The target is EspD, an ESX-1 secretion-associated protein from Actinomycetota: MSDLGQQVGDVSVPESTEEFYAREFTVFNPAGSVGVTCNGRGQISALMLEPEALTNDETLAEEIVAIAGLARAKQRMELRLFTLLSAEAQGRNPDPIDRFCRRTQKLPTPEEYQDMESAEFARRYPA

The starting binder is a nanobody: DVQLVESGGGLVQPGGSLRLSCAASESISPYSYMAWYRQGPGEQRELVAVIYGDGVLYYADSVKGRFTISRDNAKNMVYLLMSNLRPEDTAVYYCNRLFEDPWGQGTQVTVSS

Here is the predicted structure of the unmutated complex.
Amino acid sequence: MSDLGQQVGDVSVPESTEEFYAREFTVFNPAGSVGVTCNGRGQISALMLEPEALTNDETLAEEIVAIAGLARAKQRMELRLFTLLSAEAQGRNPDPIDRFCRRTQKLPTPEEYQDMESAEFARRYPA
Amino acid sequence: DVQLVESGGGLVQPGGSLRLSCAASESISPYSYMAWYRQGPGEQRELVAVIYGDGVLYYADSVKGRFTISRDNAKNMVYLLMSNLRPEDTAVYYCNRLFEDPWGQGTQVTVSS
């Protein structure tokens, strides 16, 4: 199985921290012409540009920064899920760990990430 | 605010089958992981299966080969098809967006001869 809702990244249940660090989290603009990948350590690791991204966008740098921000947020969302699944696998109560994830580390939930992505896309790519 | 309601439980004989349903009140985020948990009498709640998008990510060892989690996004539904049921599968089954939702009422599955 591959859980590739956004394409380049592989979404699976990693069994270890090292497996999580090796994961990639990619976000594309709606046109698919700008893509940014963040690795499991939270580092931007790839940029993908199709020719149409280059033709008439004086704001391309701003777009890349915005998509990179979403890629980092997506990695943080997945870090929260990995942390909580790991805790459950060890027989620990995930609730206090999740409070730390959400309140101290500010890791977004999937719904919060979707809200961030939707808001950014609506702002930058109005119909 | 997404609400999830479990249904489809019941009394079944060993070796039987049931399909549990989880109805969402609206579209579930494509970034949410959907999970089934169960809690047997006097037991702690146990993660049973996890699906993300179209991909199954996890089955508990005790249910592998017998249970199938699936998802129909057009209908806002998640299913758990349970086959070759055993008495130890007796539990209240819960459907959640993984680590996002409080626990609902669940649906009771009882496997007894």

The site is mostly helical. One stretch of EspD, from Lys74 to Glu88, mixes charged residues with greasy ones such as Met77, Leu81, Leu84 and Leu85. Another, from Pro110 to Glu117, is more polar and acidic, and a loop around Val11 lies nearby. Residues are numbered sequentially along each chain, not by an antibody scheme. All structures and outcomes here are computed, and none has been measured. The starting nanobody is the current lead until a variant beats it.

Trial 1 puts glycine in place of Tyr31 and serine in place of Tyr33 in CDR1, with valine in place of Gly55 in CDR2. The modelled interface deteriorates sharply. In the current lead, Tyr31 lies against the target's Lys74, Met77, Pro110, Tyr113, Gln114 and Glu117, hydrogen-bonding to the last. Tyr33 rests on the target's Leu81 and hydrogen-bonds to Glu78. The variant has no reliable pose, plausibly because small residues cannot cover these surfaces, though the edits cannot be separated.

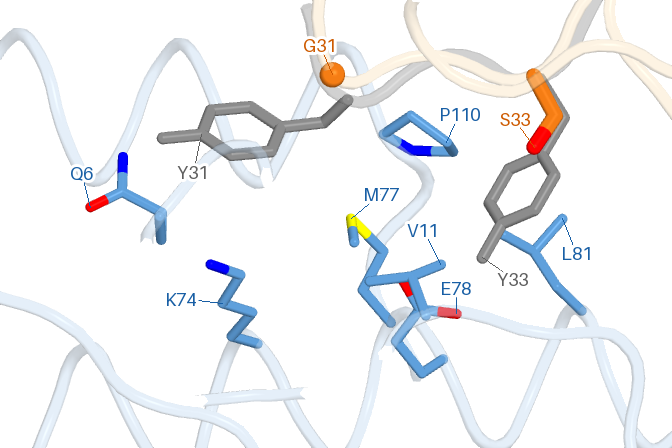
Gly31 and Ser33 are overlaid on the earlier pose near the target's Met77, Glu78 and Leu81, with old side chains gray, new ones orange and target residues blue. The close-ups each come from a single predicted structure, whose polar contacts are dashed; only those that persist from model to model count as bonds in the text.

Trial 2 combines tyrosine in place of Pro30, threonine in place of Tyr31 and histidine in place of Gly53. By the model, it is much less likely to bind. The binder's Pro30 only grazes the target's Gln114, and Gly53 has no stable contact. Losing the ring at 31 is therefore the clearest suspect, but there is no trustworthy pose to check.

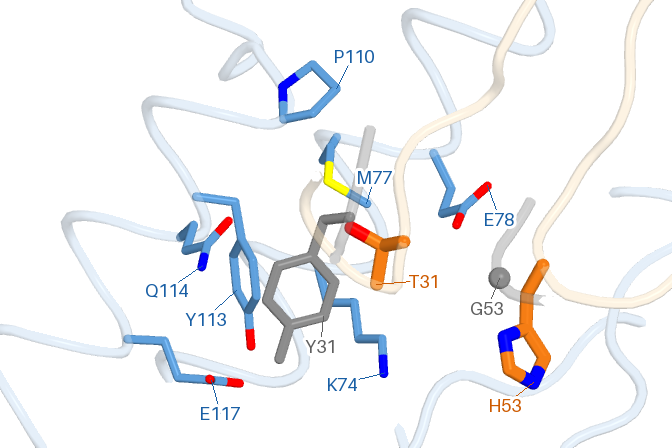
Threonine in place of Tyr31 and histidine in place of Gly53 are shown with the target's Met77, Tyr113 and Glu117.

Trial 3 has serine in place of Gly55, leucine in place of Val56 and, in CDR3, tyrosine in place of Phe99. The modelled interface deteriorates badly. The binder's Phe99 sits among the target's Leu84, Leu85, Glu88 and Pro94, with its backbone hydrogen-bonded to Arg80, while neither CDR2 residue holds a contact. The variant cannot be placed with confidence, leaving the cause open.

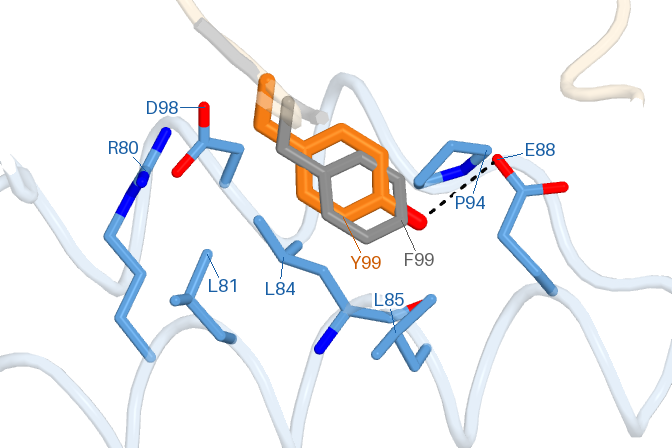
Tyrosine in place of Phe99 is shown with the target's Arg80, Leu84, Glu88 and Pro94.

Trial 4 tests leucine in place of Tyr31 alone, and the nanobody is far less likely to bind, by the model. No dependable pose remains. Leucine is hydrophobic, but it has neither tyrosine's flat face nor its hydroxyl. Greasiness alone seems insufficient to span the target's Met77 and Tyr113.

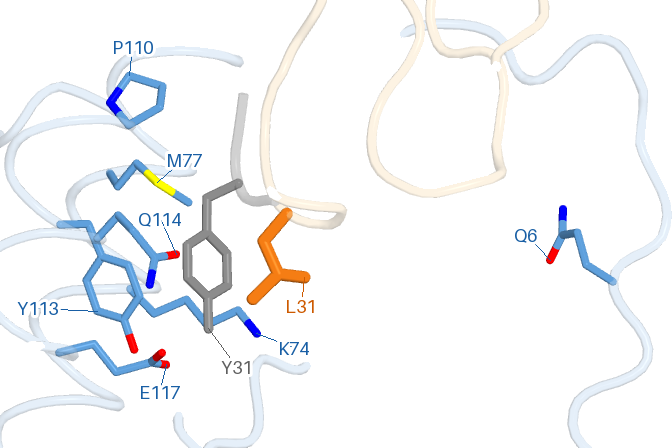
Leucine in place of Tyr31 is shown with the target's Lys74, Met77 and Tyr113.

With tryptophan in place of Tyr33, alanine in place of Gly55 and glutamine in place of Arg97, trial 5 sees the modelled interface deteriorate severely. The binder's Arg97 forms a salt bridge with the target's Glu111, which neutral glutamine cannot reproduce. Tryptophan also lacks the hydroxyl that Tyr33 offers the target's Glu78. Any of the edits could explain the absence of a convincing pose.

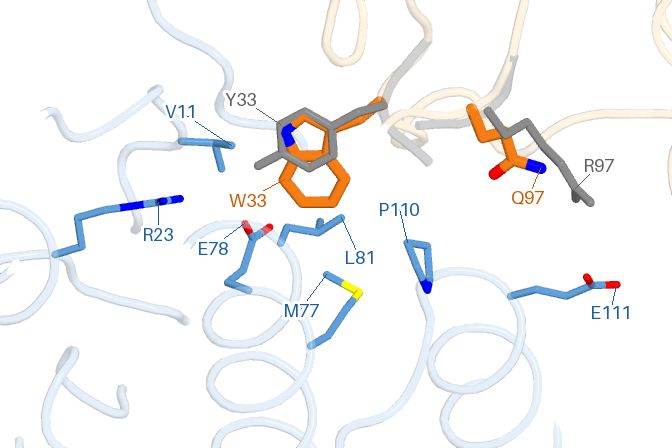
Tryptophan in place of Tyr33 and glutamine in place of Arg97 are overlaid on the earlier pose by the target's Glu78, Leu81 and Glu111.

Trial 6 brings serine in place of Tyr31, phenylalanine in place of Tyr33 and isoleucine in place of Gly53. This variant is much less likely to bind, by the model, and has no credible pose. Phenylalanine keeps a ring for the target's Leu81 but cannot hydrogen-bond to Glu78. Since the binder also loses its ring at 31, the worth of that bond remains unknown.

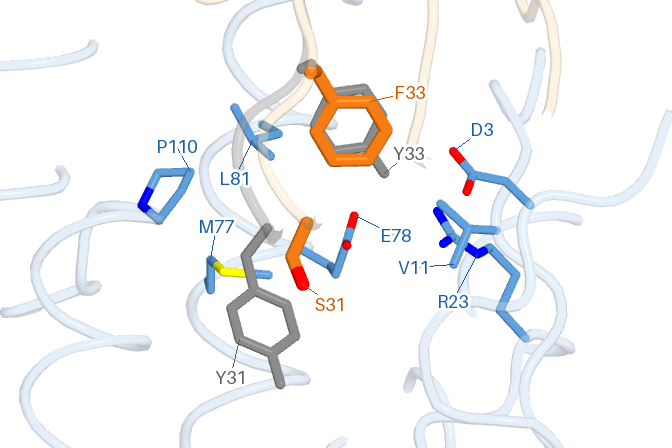
Serine in place of Tyr31 and phenylalanine in place of Tyr33 are overlaid on the earlier pose by the target's Met77, Glu78 and Leu81.

Trial 7 uses tyrosine in place of Gly53, leucine in place of Gly55 and tyrosine in place of Phe99. The modelled interface deteriorates steeply. The binder's Tyr99 adds hydrogen bonds to the target's Glu88 and Leu84 backbone, but Tyr53 finds no partner and Leu55 merely brushes the target's Gly5. The pose moves, pulling the binder's Tyr31 off the target's Lys74 and Met77 and breaking the bond from its Ser29 to Gln114. The CDR1 losses may outweigh the CDR3 gains.

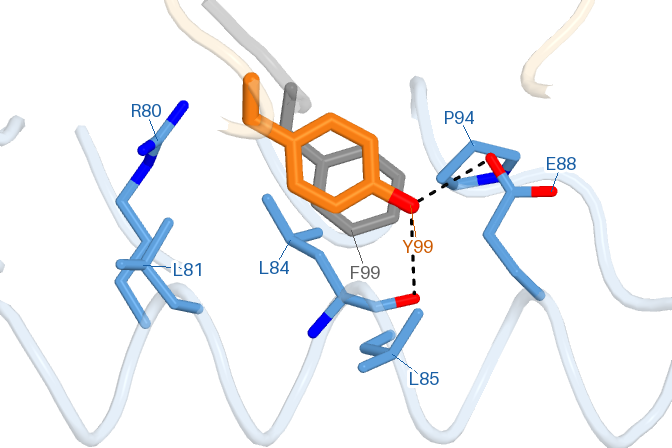
Tyrosine in place of Phe99 is shown with the target's Arg80, Leu84 and Glu88.

In trial 8, the sole edit is tyrosine in place of Gly55. By the model, binding becomes far less likely. The glycine has no lasting target contact, so lost contacts do not explain why the pose becomes uncertain. Glycine permits backbone angles that other residues resist, and CDR2 may need that freedom, or simply the space.

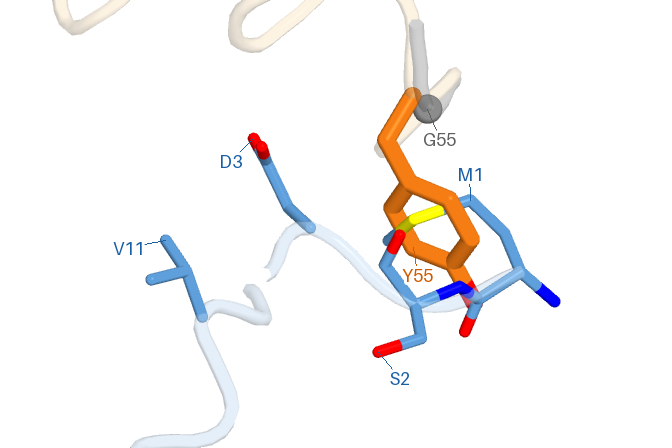
Tyrosine in place of Gly55 is overlaid on the earlier pose near the target's Met1, Ser2, Asp3 and Val11.

Trial 9 installs tryptophan in place of Tyr52, histidine in place of Gly53 and phenylalanine in place of Gly55. The modelled interface deteriorates greatly. The binder's Tyr52 leans on the target's Val11, but the bulkier loop yields no settled pose. Replacing Gly55 may be enough to account for this.

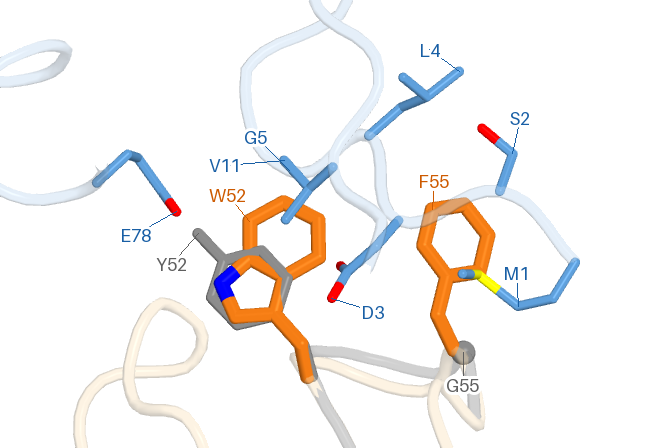
Phenylalanine in place of Gly55 and tryptophan in place of Tyr52 are overlaid on the earlier pose by the target's Asp3, Val11 and Glu78.

Trial 10 takes tyrosine in place of Phe99 by itself. The modelled interface improves, and this becomes the current lead. The ring keeps phenylalanine's packing, and the backbone bond to the target's Arg80 survives. New hydrogen bonds reach the target's Glu88 and Leu84 backbone, although the binder's Leu98 slips off Leu85. A polar-tipped ring appears to suit this greasy patch with an acidic rim. Trials 3 and 7 thus probably suffered from their CDR2 edits.

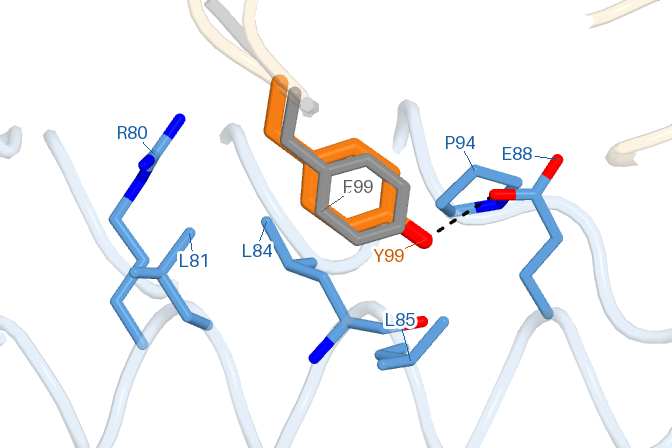
Tyrosine in place of Phe99 is shown with the target's Leu84, Leu85, Glu88 and Pro94.

Threonine in place of Ser32 is the edit in trial 11, and it leaves the nanobody much less likely to bind, by the model. A faint contact with the target's Pro110 disappears and the pose shifts. The binder's Tyr31 leaves the target's Lys74 and Met77, and its Ser29 lets go of Gln114. Threonine's branch may disturb the loop that positions them.

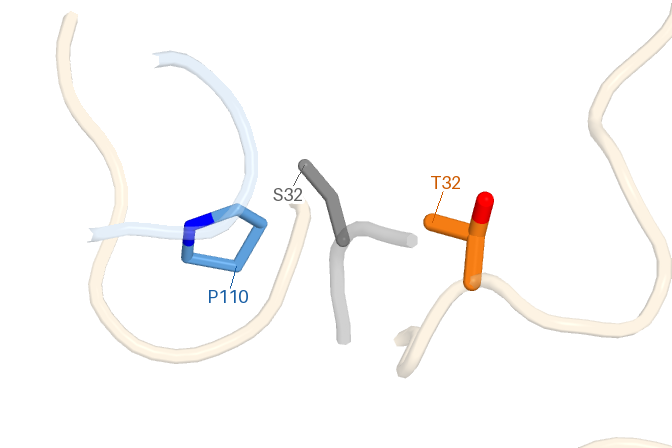
Threonine in place of Ser32 is shown with the target's Pro110.

Trial 12 tries arginine in place of Tyr31, tyrosine in place of Ser32 and phenylalanine in place of Tyr99. The modelled interface deteriorates drastically, with no reliable pose. Arginine could in principle pair with the target's Glu117, but the variant gives up the ring at 31, enlarges position 32 and removes the hydroxyl at 99. The blame cannot be divided.

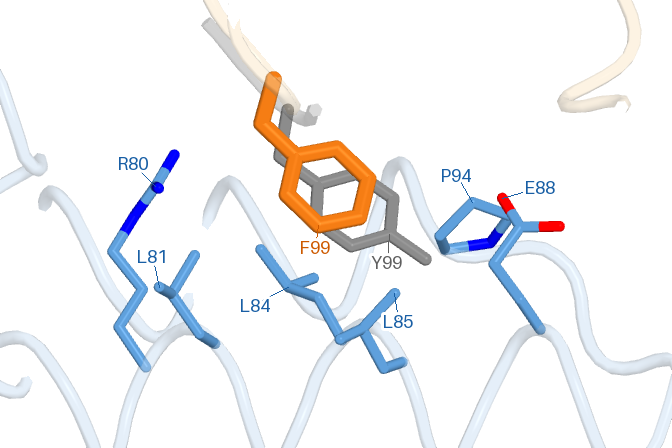
Phenylalanine in place of Tyr99 is shown with the target's Arg80, Leu84 and Glu88.

Trial 13, with arginine in place of Tyr59, is far less likely to bind, by the model. The tyrosine has no regular partner, whereas arginine hydrogen-bonds to the backbone of the target's Gly9. Meanwhile the binder's framework Tyr37 loses its bond to the target's Glu88, and its Glu100 releases Pro110 and the Glu111 backbone. A peripheral gain seems to cost more central contacts.

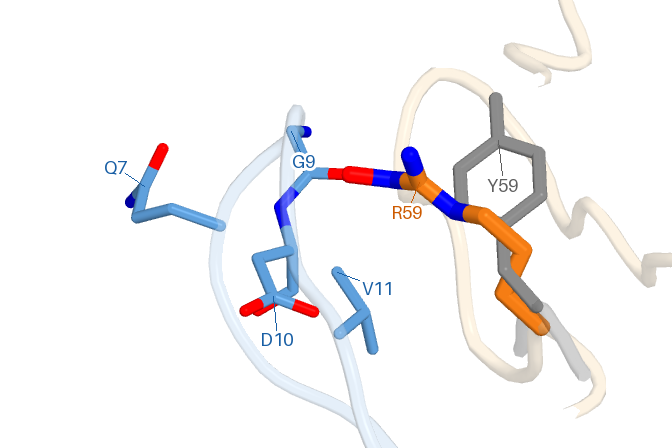
Arginine in place of Tyr59 is shown with the target's Gly9, Asp10 and Val11.

Trial 14 places glycine in place of Glu100, and the modelled interface deteriorates heavily. The binder's Glu100 sits close to the like charge of the target's Glu111, but also packs against Pro110 and hydrogen-bonds to the Glu111 backbone. Glycine removes all of this, and the shifted pose draws the binder's Tyr31 away from the target's Met77 and Pro110. Those contacts apparently matter more than the repulsion.

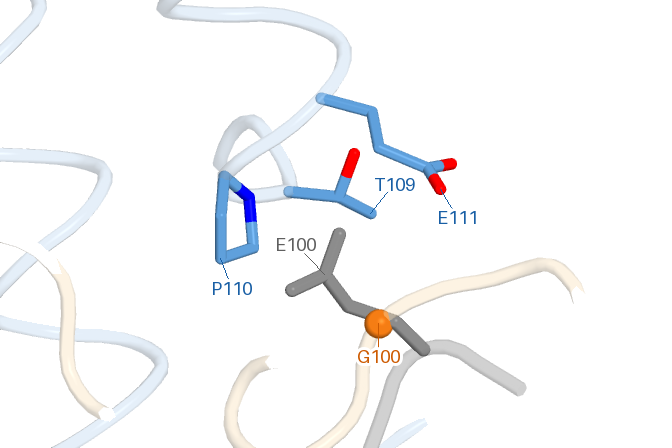
Glycine in place of Glu100 is shown with the target's Thr109, Pro110 and Glu111.

Trial 15 introduces tyrosine in place of Leu98. The variant is more likely to bind, by the model, and takes over as the current lead. Where leucine just skims the target's Leu81, tyrosine packs against Leu84 and Leu85 and hydrogen-bonds to their backbones and to Glu88. Longer reach and a polar tip probably both help. The pose adjusts, so the binder's Tyr52 now bonds to the target's Glu78 and its Leu57 meets Leu85, while its Tyr37 loses the bond to Glu88.

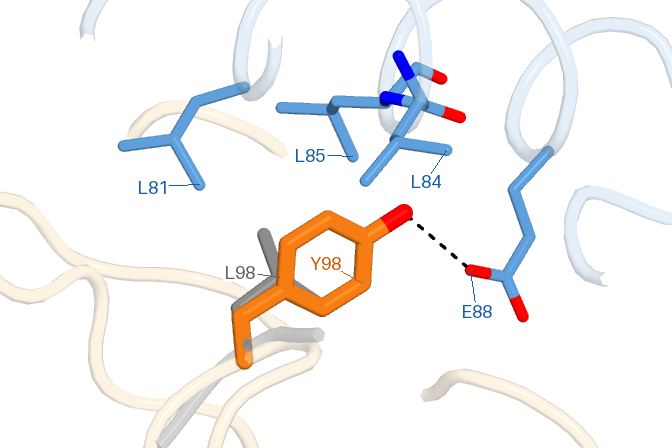
Tyrosine in place of Leu98 is shown with the target's Leu81, Leu84, Leu85 and Glu88.

Trial 16 joins phenylalanine in place of Tyr31, serine in place of Tyr52 and tryptophan in place of Tyr99. The modelled interface improves, and all three carry into the current lead. The binder's Phe31 packs against the target's Lys74, Met77, Tyr113, Gln114 and Glu117, suggesting that the ring matters more than the hydroxyl. Ser52 gives up the contact with the target's Glu78. Trp99 keeps packing against the target's Leu84, Pro94 and Asp98, and trades hydrogen bonds with Arg80 and Asp95 for one with Glu88. The binder's Tyr37 regains its bond to the target's Glu88, and its Arg97 again pairs with Glu111. No single edit can be credited.

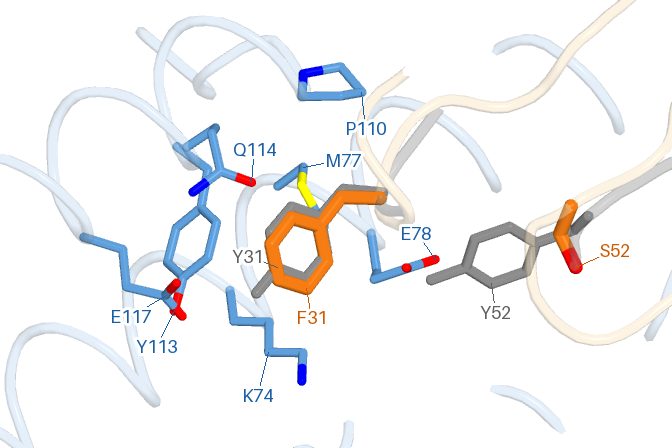
Phenylalanine in place of Tyr31 and serine in place of Tyr52 are shown with the target's Met77, Glu78, Tyr113 and Glu117.

Trial 17 substitutes threonine in place of Ser29. The modelled interface is essentially unchanged, so the current lead stays. Threonine keeps the hydrogen bond to the target's Gln114 and adds packing against it and Pro110, with no clear benefit. Either small hydroxyl residue seems adequate.

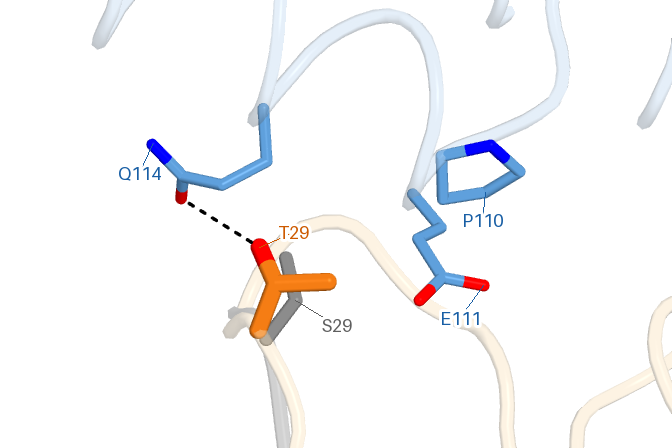
Threonine in place of Ser29 is shown with the target's Pro110, Glu111 and Gln114.

Trial 18, threonine in place of Val56, is about as likely to bind as the current lead, by the model, and is not kept. Valine has no steady contact, and the similarly shaped threonine only brushes the target's Gln6 and Gln7. The binder's Phe31 stops packing against the target's Glu117, at little apparent cost.

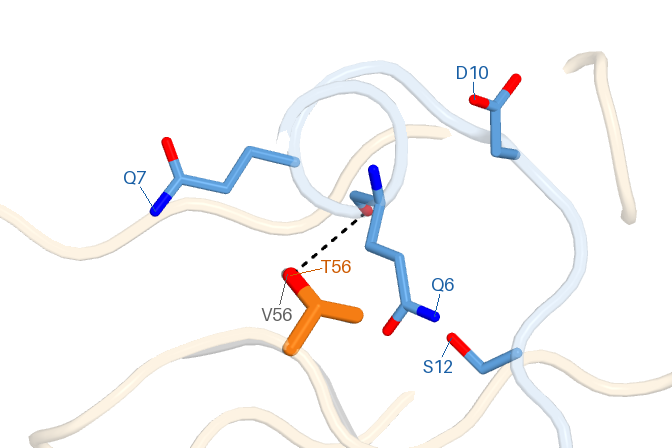
Threonine in place of Val56 is shown with the target's Gln6, Gln7, Asp10 and Ser12.

The best design is that of trial 16, carrying Phe31, Ser52, Tyr98 and Trp99. It has a confidently predicted interface and, by the model, is far more likely to bind than the starting nanobody.

Its sequence is: DVQLVESGGGLVQPGGSLRLSCAASESISPFSYMAWYRQGPGEQRELVAVISGDGVLYYADSVKGRFTISRDNAKNMVYLLMSNLRPEDTAVYYCNRYWEDPWGQGTQVTVSS

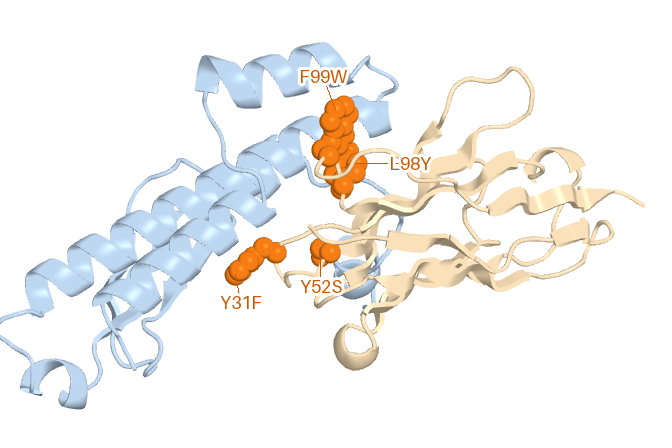
The final complex is shown with the target pale blue, the binder pale orange and side chains that differ from the start as orange spheres.

Against EspD, the predictions favor aromatic rings at two patches. Binder position 31 needs a flat ring across the target's Lys74, Met77 and Tyr113, which tyrosine or phenylalanine can supply. Positions 98 and 99 do best with aromatics that also donate hydrogen bonds, covering the target's Leu84, Leu85 and Pro94 while reaching Glu88. Around these, the favored design keeps a small hydroxyl residue at 29 for the target's Gln114, Tyr33 for Glu78 and Leu81, Tyr37 for Glu88, Arg97 for Glu111, and Glu100 against Pro110. The predictions argue against a non-aromatic residue at 31, replacing Gly55, enlarging Ser32, putting arginine at 59 or stripping the side chain from 100. Gly53 is also safest left alone, although it was never tested singly.